# Minibinder design against CutA

The target is the divalent-cation tolerance protein CutA from Desulfogranum.

Target sequence: MSQLYIQVQTTVAAEGDAQRLAHQVMEKHLAACVQIAPCNSIYRWQERLEQETEFLCTMKTRADLFPALEQLMDEVHPYELPELIALPLVDGSAAYLQWLEQALQSPEKA

Starting binder sequence: QLNLEDFLALGPTPEEQAEWYYLRYLLAQIPPDPNAHPHKKPEGGLSPRTLARRRIRRRMYDLRRRAARRLAAQ

Co-folded model of the target and the binder:
């Protein structure tokens, strides 16, 4: 794979926030798609175990676009300390990866 | 990723490097809010501290983008 593709993940509290964030990402061609799914987040905060219902946004994109995506999250993400992590796509079907590349912003414009 | 090593790899000019170091200094003067929650939306919107940090980080991203575009044009 001549390009390094990644899946980037973030969470938000409301579906409306997830939809807005996803459209802003897509408008800038920073992801080929954004998948939105409800989830339950269980974590320890200030010595207490907490649970929140959230919406997981997963974005299929290219590694060299991560800085631009990070900047966009700084501009539009509603959390003070948003989760934003990248996982490598170790492989994918050729047709899917070709589609993914065609949907993404050129590195020059990032 | 606003780390120095990645930025230097893009071949920034001396002026861009100086601005990067200055922005890092400014960011260090405004440490993250210890109450910034990673899984909850703040009730009153983003804190002034978070907004100030994000303004500085935006300038650093702009420097990085400028260097990356120049490198890609070579």
């Amino acid at each position: 794979m001549s390009q390094l593709y990644i899946q980037v993940q973030t969470t938000v509290a409301a579906e409306g926030d997830a939809q807005r964030l996803a459209h802003q990402v897509m408008e800038k061609h920073l992801a080929a798609c954004v998948q939105i799914a409800p989830c339950n987040s269980i974590y320890r905060w200030q010595e207490r175990l907490e649970q929140e219902t959230e919406f997981l946004c997963t974005m299929k994109t290219r590694a060299d676009l991560f800085p631009a995506l990070e900047q966009l999250m700084d501009e539009v993400h509603p959390y003070e300390l948003p989760e934003l992590i990248a996982l490598p796509l170790v492989d994918g079907s050729a047709a899917y990866l070709q589609w993914l590349e065609q949907a993404l912003q050129s590195p020059e414009k990032a | 990723q606003l780390n120095l090593e990645d930025f230097l790899a893009l071949g920034p000019t001396p002026e861009e490097q100086a601005e990067w170091y200055y922005l890092r200094y400014l960011l260090a003067q405004i440490p993250p809010d210890p109450n910034a929650h990673p899984h909850k939306k703040p009730e009153g919107g983003l804190s002034p501290r978070t907004l100030a940090r994000r303004r500085i980080r935006r300038r650093m991203y702009d420097l990085r983008r400028r260097a990356a575009r120049r490198l890609a044009a070579q």

All structures and effects on binding described here come from computation, not experiment.

## 1. Position 46

Here glutamate in place of the binder's Leu46 sharply lowers predicted binding relative to the starting design, which remains the template (the best design so far). This loop leucine packs against the target's Glu80, whereas the variant cannot be placed on the target with confidence. Repulsion between neighboring carboxylates is a plausible cause.

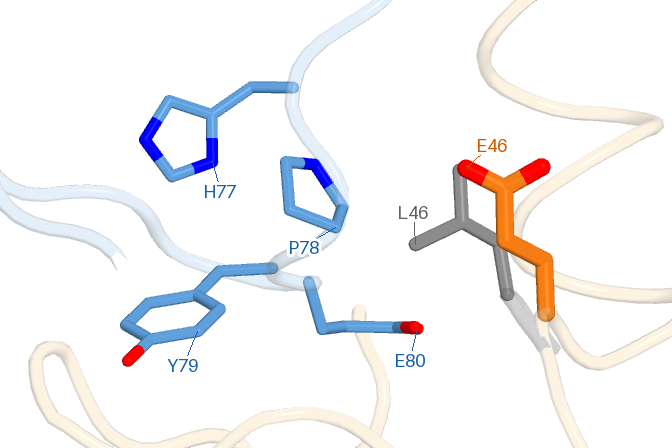
Glutamate (orange) in place of the binder's Leu46 (gray), with target residues His77 to Glu80 in blue. Only one of the repeated predictions is pictured each time, with dashes for its possible hydrogen bonds; some don't hold up in repeat predictions, and the text doesn't count them.

## 2. Position 37

If tyrosine goes in place of the binder's His37, the template is expected to remain the better binder. Both rings pack against the target's Tyr43 and Trp45, and tyrosine adds a hydrogen bond to its Arg44 backbone. However, the binder's Asn35, Pro38 and His39 lose contacts, suggesting that the larger ring displaces the surrounding loop. The edit is dropped.

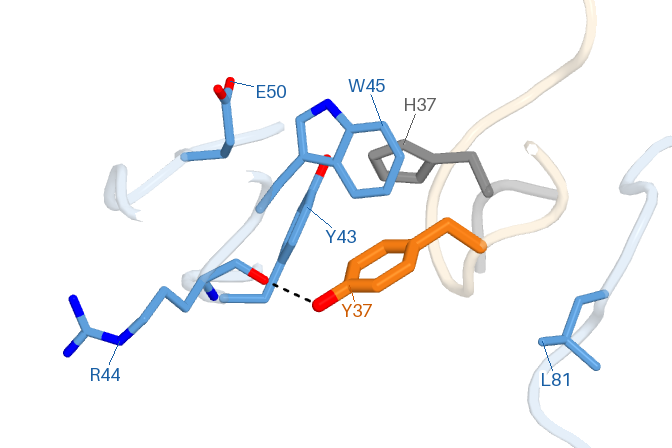
Tyrosine in place of the binder's His37, with target residues including Tyr43, Arg44 and Trp45.

## 3. Position 42

Valine in place of the binder's Pro42 is likely a setback for predicted binding and is not kept. The proline rests on the target's Tyr79 and Glu80, while valine holds only Glu80. Contacts shift along the binder's loop, perhaps because proline no longer restrains the backbone.

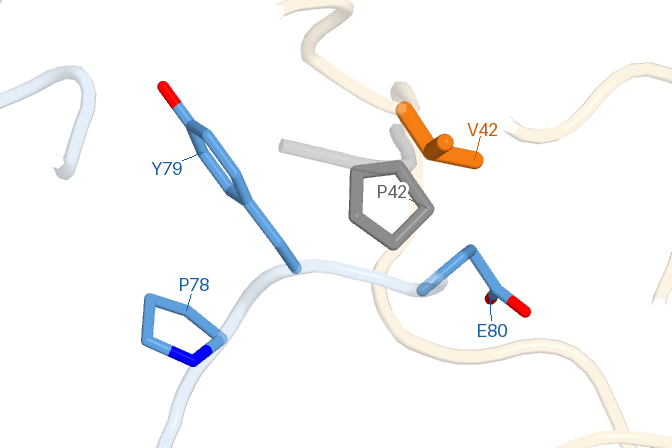
Valine in place of the binder's Pro42, beside the target's Pro78, Tyr79 and Glu80.

## 4. Position 42

The computed outcome of aspartate in place of the binder's Pro42 is a loss of binding, so the template stands. Aspartate gives up the target's Tyr79 and brings negative charge close to its Glu80. Since uncharged valine also falls short, losing proline's shape probably matters apart from any repulsion.

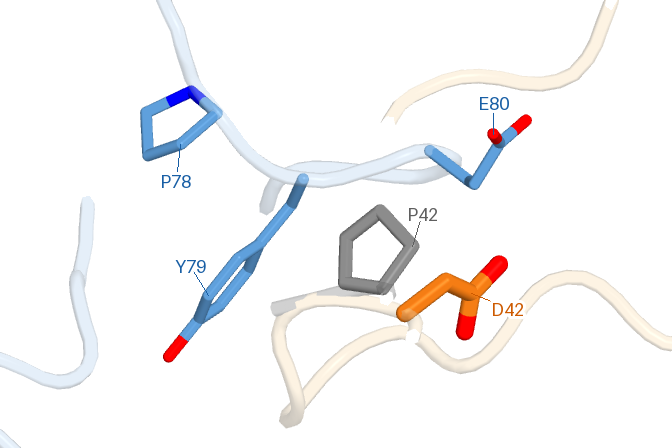
Aspartate in place of the binder's Pro42, beside the target's Pro78, Tyr79 and Glu80.

## 5. Position 1

According to the prediction, the variant with serine in place of the binder's Gln1 binds better than the template, and it takes over that role. Either residue hydrogen-bonds through its backbone to the target's Glu70, and the binder's Tyr61 loses its packing on the target's Pro67. These contacts do not explain the gain.

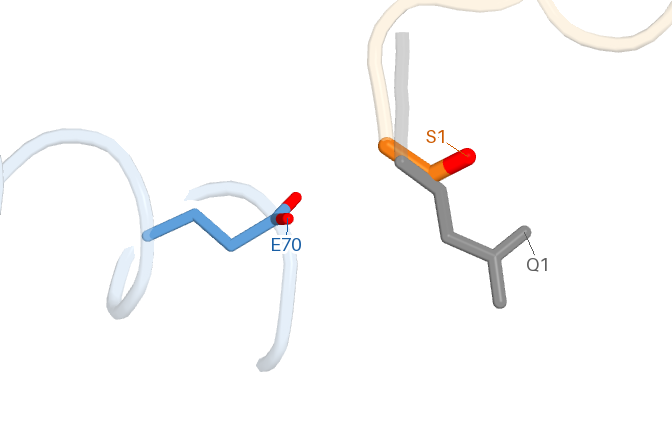
Serine in place of the binder's Gln1, near the target's Glu70.

## 6. Position 57

Here lysine in place of the binder's Arg57 lowers predicted binding, and arginine stays. Both form a salt bridge from the binder's third helix to the target's Asp74. Arginine's broader charged group may suit this acidic patch better, but the contacts do not establish that.

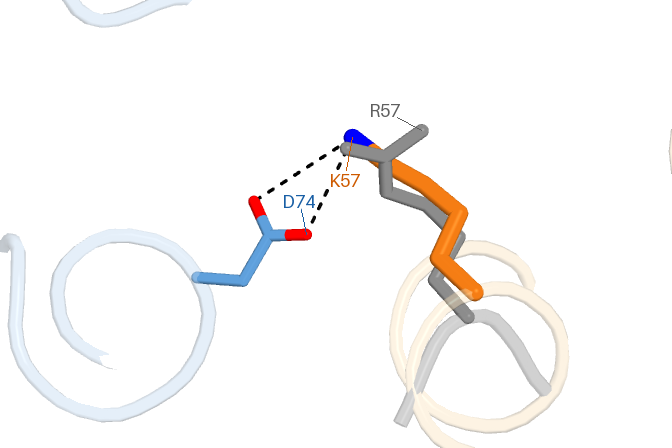
Lysine in place of the binder's Arg57, near the target's Asp74.

## 7. Positions 34 and 58

With alanine in place of the binder's Pro34 and asparagine in place of its Arg58, the template is predicted to be roughly matched. Before and after, position 34 only grazes the target's Trp45, and position 58 only skims the area around the target's Gln71 and Glu75. Such marginal contacts may leave little to lose. Neither edit is carried forward.

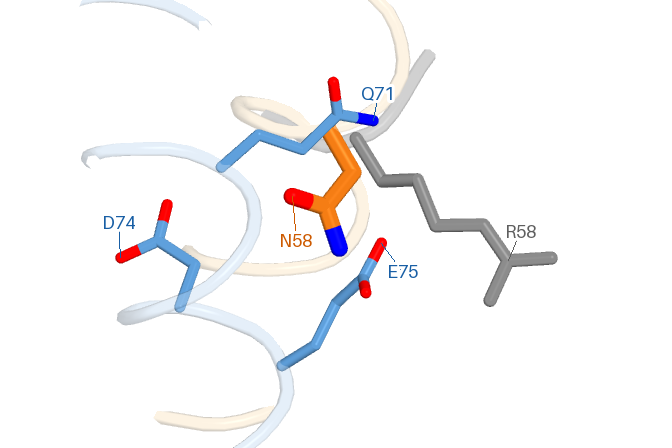
Asparagine in place of the binder's Arg58, near the target's Gln71, Asp74 and Glu75.

## 8. Position 50

Glycine in place of the binder's Thr50 is likely a major setback for predicted binding and is discarded. The threonine, in the third helix, both packs against the target's Glu80 and hydrogen-bonds to it. Glycine has no side chain to do either, and its flexibility may also loosen the helix.

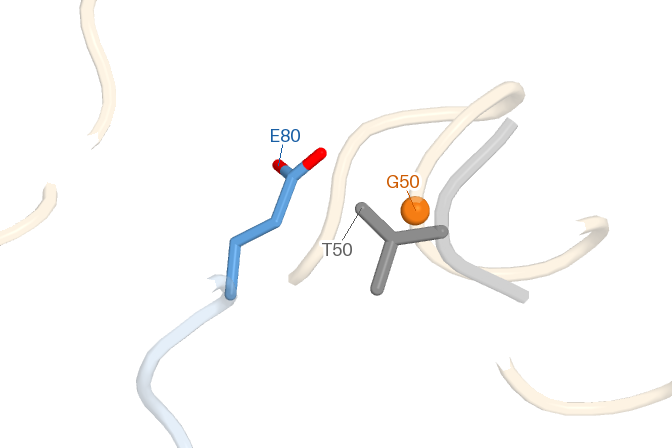
Glycine in place of the binder's Thr50, beside the target's Glu80.

## 9. Positions 1 and 46

The modelled outcome of asparagine in place of the binder's Ser1 and valine in place of its Leu46 is a loss of binding. Asparagine preserves the backbone hydrogen bond to the target's Glu70, but the shorter valine scarcely reaches the target's Tyr79 and Glu80, where leucine packs in the template. That gap is the likelier cause, although neither edit is isolated. Both are dropped.

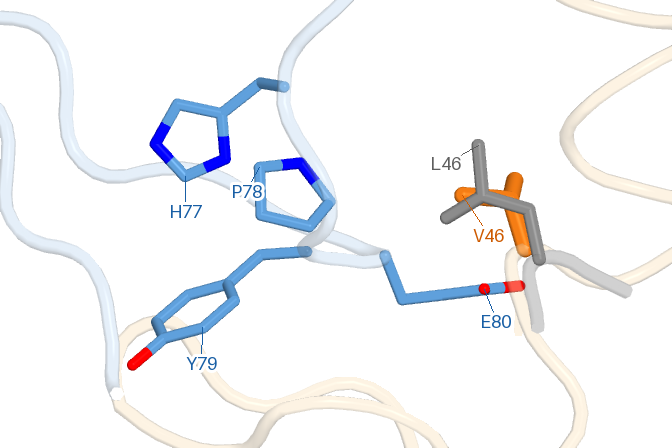
Valine in place of the binder's Leu46, with target residues His77 to Glu80.

## 10. Positions 47 and 61

According to the prediction, alanine in place of the binder's Ser47, together with asparagine in place of its Tyr61, gives much weaker binding than the template. Alanine retains the backbone hydrogen bond to the target's Glu80 but lacks serine's side-chain bond. Asparagine forfeits the ring's packing on the target's Glu70 and Gln71. Either loss could be responsible, and neither edit is kept.

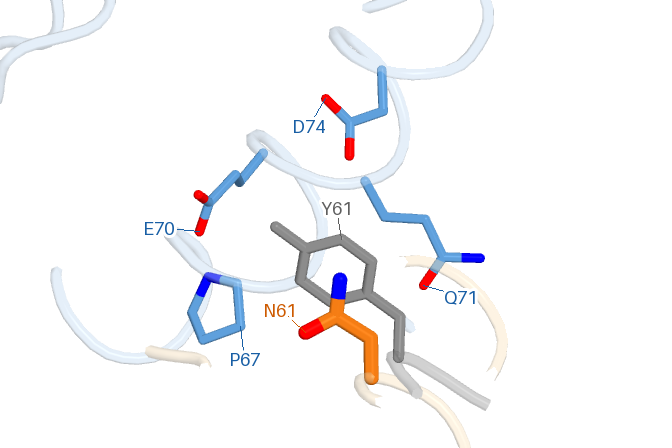
Asparagine in place of the binder's Tyr61, with the target's Pro67, Glu70, Gln71 and Asp74.

## 11. Position 40

Here arginine in place of the binder's Lys40 keeps predicted binding about steady. Arginine preserves the packing and salt bridge with the target's Glu52 and also pairs with its Glu50. The added pairing may be too exposed to water to contribute much. The template keeps lysine.

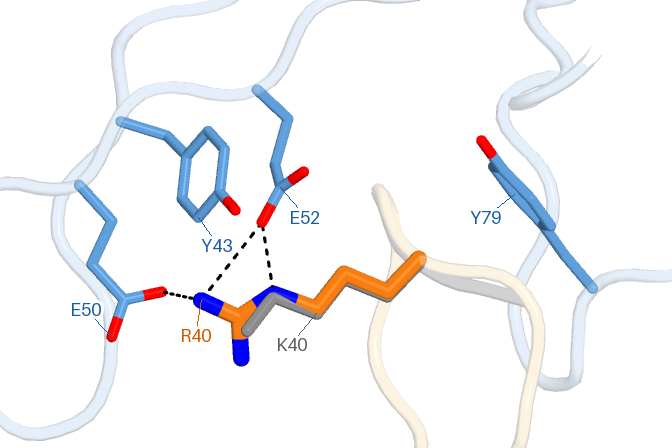
Arginine in place of the binder's Lys40, with target residues including Glu50 and Glu52.

## 12. Positions 36 and 39

If tyrosine goes in place of the binder's Ala36 and lysine in place of its His39, the template is expected to be by far the better binder, so it stays. Alanine sits against the target's Glu80, while histidine packs on the target's Tyr43 and hydrogen-bonds to its Glu54 and Tyr79. The variant has no reliable bound arrangement. Crowding by tyrosine, loss of the histidine ring, or both could account for this.

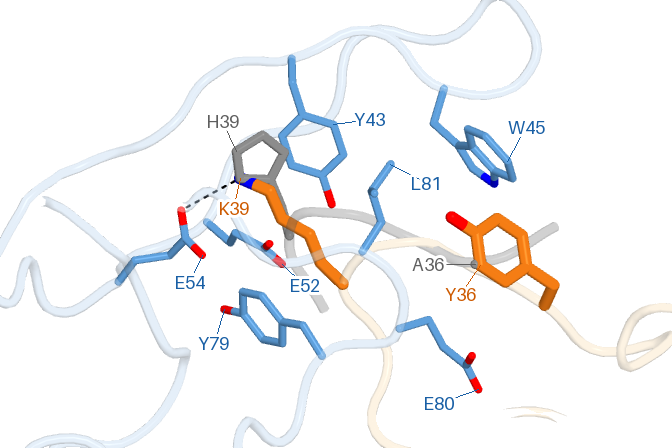
Tyrosine in place of the binder's Ala36 and lysine in place of its His39, with target residues including Tyr43, Glu54 and Glu80.

## 13. Positions 24 and 68

Aspartate in place of the binder's Arg24, with leucine in place of its Ala68, is likely an improvement in predicted binding, and both enter the template. Position 24, in the second helix, makes no lasting target contact either way. Leucine, in the third, reaches the target's Pro107 and Glu108 where alanine does not, and the binder's Arg69 gains a hydrogen bond to that glutamate's backbone. The added packing is a plausible source of the gain, though the edits are not tested separately.

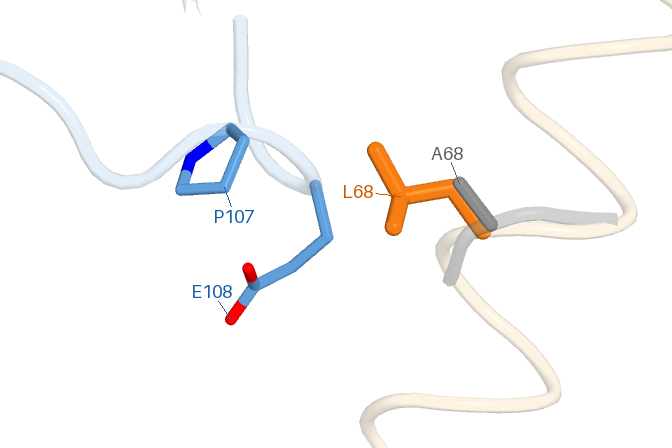
Leucine in place of the binder's Ala68, beside the target's Pro107 and Glu108.

## 14. Position 35

The computed outcome of phenylalanine in place of the binder's Asn35 is no real change in binding. Asparagine only brushes the target's Trp45 and Gln46, whereas the ring packs on Gln46. Contact with this polar loop residue apparently offers little, and the template is unchanged.

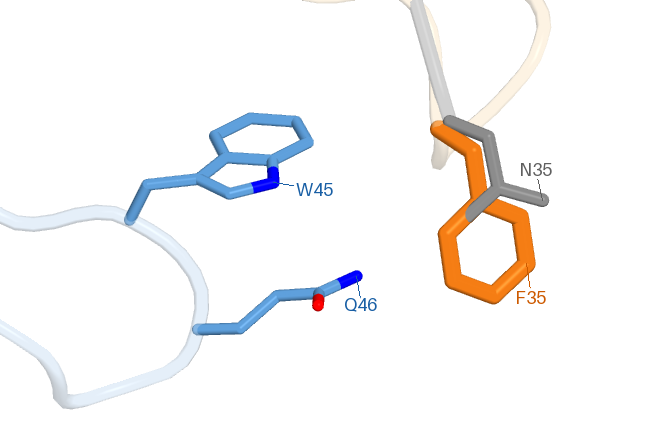
Phenylalanine in place of the binder's Asn35, near the target's Trp45 and Gln46.

## 15. Position 61

According to the prediction, the variant with phenylalanine in place of the binder's Tyr61 binds better, and it becomes the template. The ring still packs on the target's Pro67, Glu70 and Gln71, but the hydroxyl's bond to Glu70 is gone. The binder's Ser1 gains a hydrogen bond to that glutamate and packs on the target's Phe66, while the binder's Arg54 gains a salt bridge to the target's Asp74. Removing the hydroxyl may let these neighbors settle more favorably.

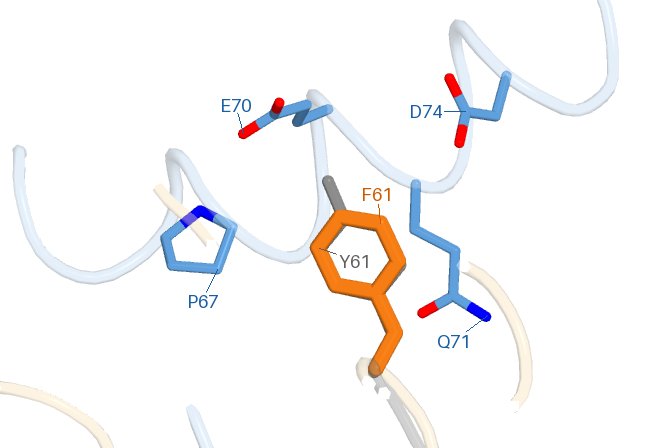
Phenylalanine in place of the binder's Tyr61, with the target's Pro67, Glu70, Gln71 and Asp74.

## 16. Position 40

Here arginine in place of the binder's Lys40, tried on the updated template, leaves predicted binding essentially level. As in step 11, it adds a salt bridge to the target's Glu50 while holding Glu52. Either positive side chain seems adequate, and lysine remains.

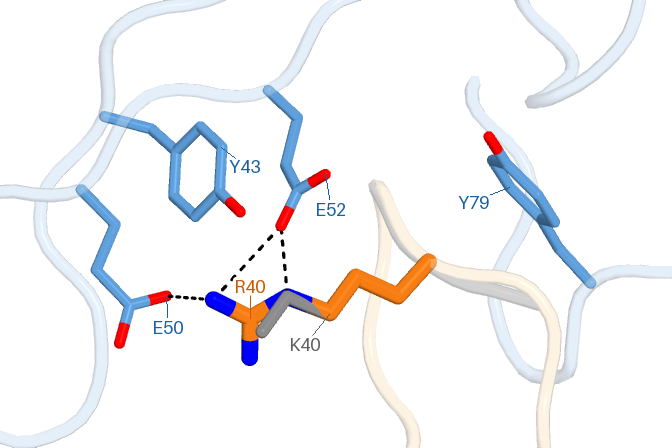
Arginine in place of the binder's Lys40, with the target's Tyr43, Glu50, Glu52 and Tyr79.

## 17. Position 61

If arginine goes in place of the binder's Phe61, the template is predicted to be much the better binder, so phenylalanine stays. Arginine forms a salt bridge to the target's Asp74 and still packs on Gln71, but loses Pro67 and Glu70. The binder's Arg65 also loses its hydrogen bond to the target's Ala110 backbone. Charge pairing appears a poor substitute for a flat ring against this helix.

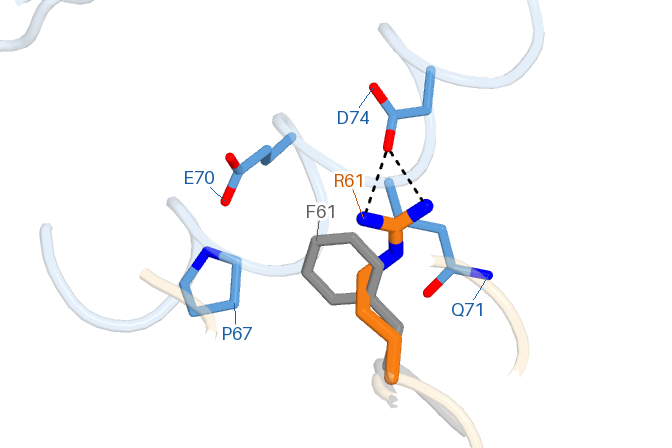
Arginine in place of the binder's Phe61, with the target's Pro67, Glu70, Gln71 and Asp74.

## 18. Positions 34 and 68

Valine in place of the binder's Pro34, with asparagine in place of its Leu68, is likely a setback for predicted binding, and both are dropped. Position 34 remains just within reach of the target's Trp45. Asparagine trades packing on the target's Pro107 and Glu108 for a hydrogen bond to its Ala110 backbone, and the binder's Arg65 and Arg69 lose their bonds to this stretch. Position 68 is the likelier cause, though it is not isolated.

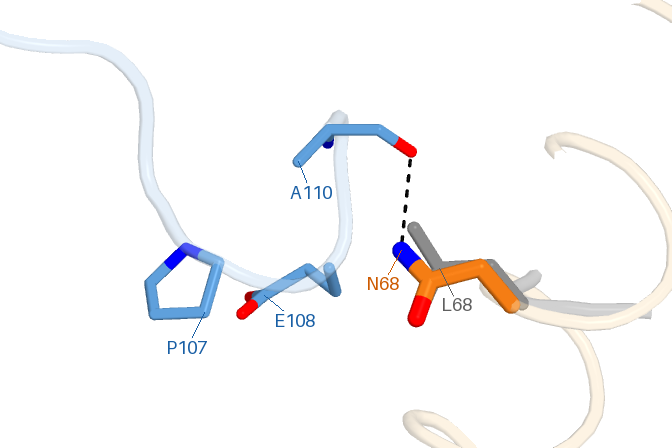
Asparagine in place of the binder's Leu68, near the target's Pro107, Glu108 and Ala110.

## The resulting design and what CutA favors

The best design is the template from step 15, which differs from the start at Ser1, Asp24, Phe61 and Leu68. It is predicted to bind far better than the starting design, with a confidently modelled interface.

Final binder sequence: SLNLEDFLALGPTPEEQAEWYYLDYLLAQIPPDPNAHPHKKPEGGLSPRTLARRRIRRRMFDLRRRALRRLAAQ

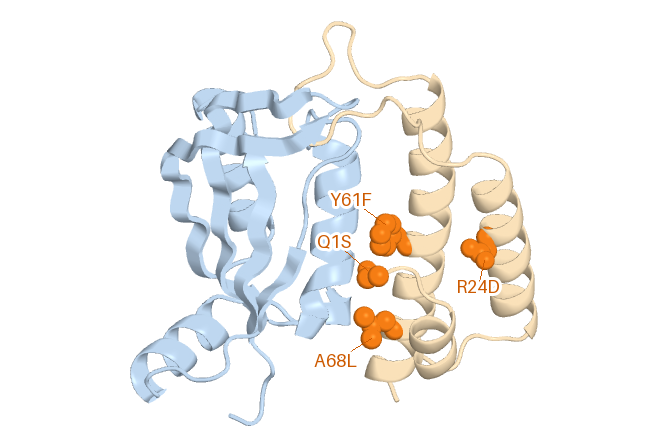
The final complex, with the target in pale blue, the binder in pale orange and side chains that differ from the start as orange spheres.

The predictions favor surrounding the target's Glu80 with close packing and hydrogen bonds, supplied by the binder's Pro42, Leu46, Ser47 and Thr50. They disfavor acidic residues at binder positions 42 and 46, and glycine at 50. Earlier in that loop, they favor histidine over tyrosine at 37 and retaining Ala36 and His39, though those two are tested only together. Either lysine or arginine at 40 suits the target's Glu52.

Along the target's helix from Phe66 to Asp74, the predictions favor serine at binder position 1, arginine over lysine at 57, and an aromatic ring at 61, preferably phenylalanine. The binder's Arg54 also holds this region, but is untested. Leucine at 68 appears to suit the target's Pro107 and Glu108, on evidence from paired edits. Extra contacts at binder positions 35 and 40 bring no clear predicted gain, and designs that trade packing at 61 or 68 for a salt bridge or hydrogen bond are predicted to bind less well.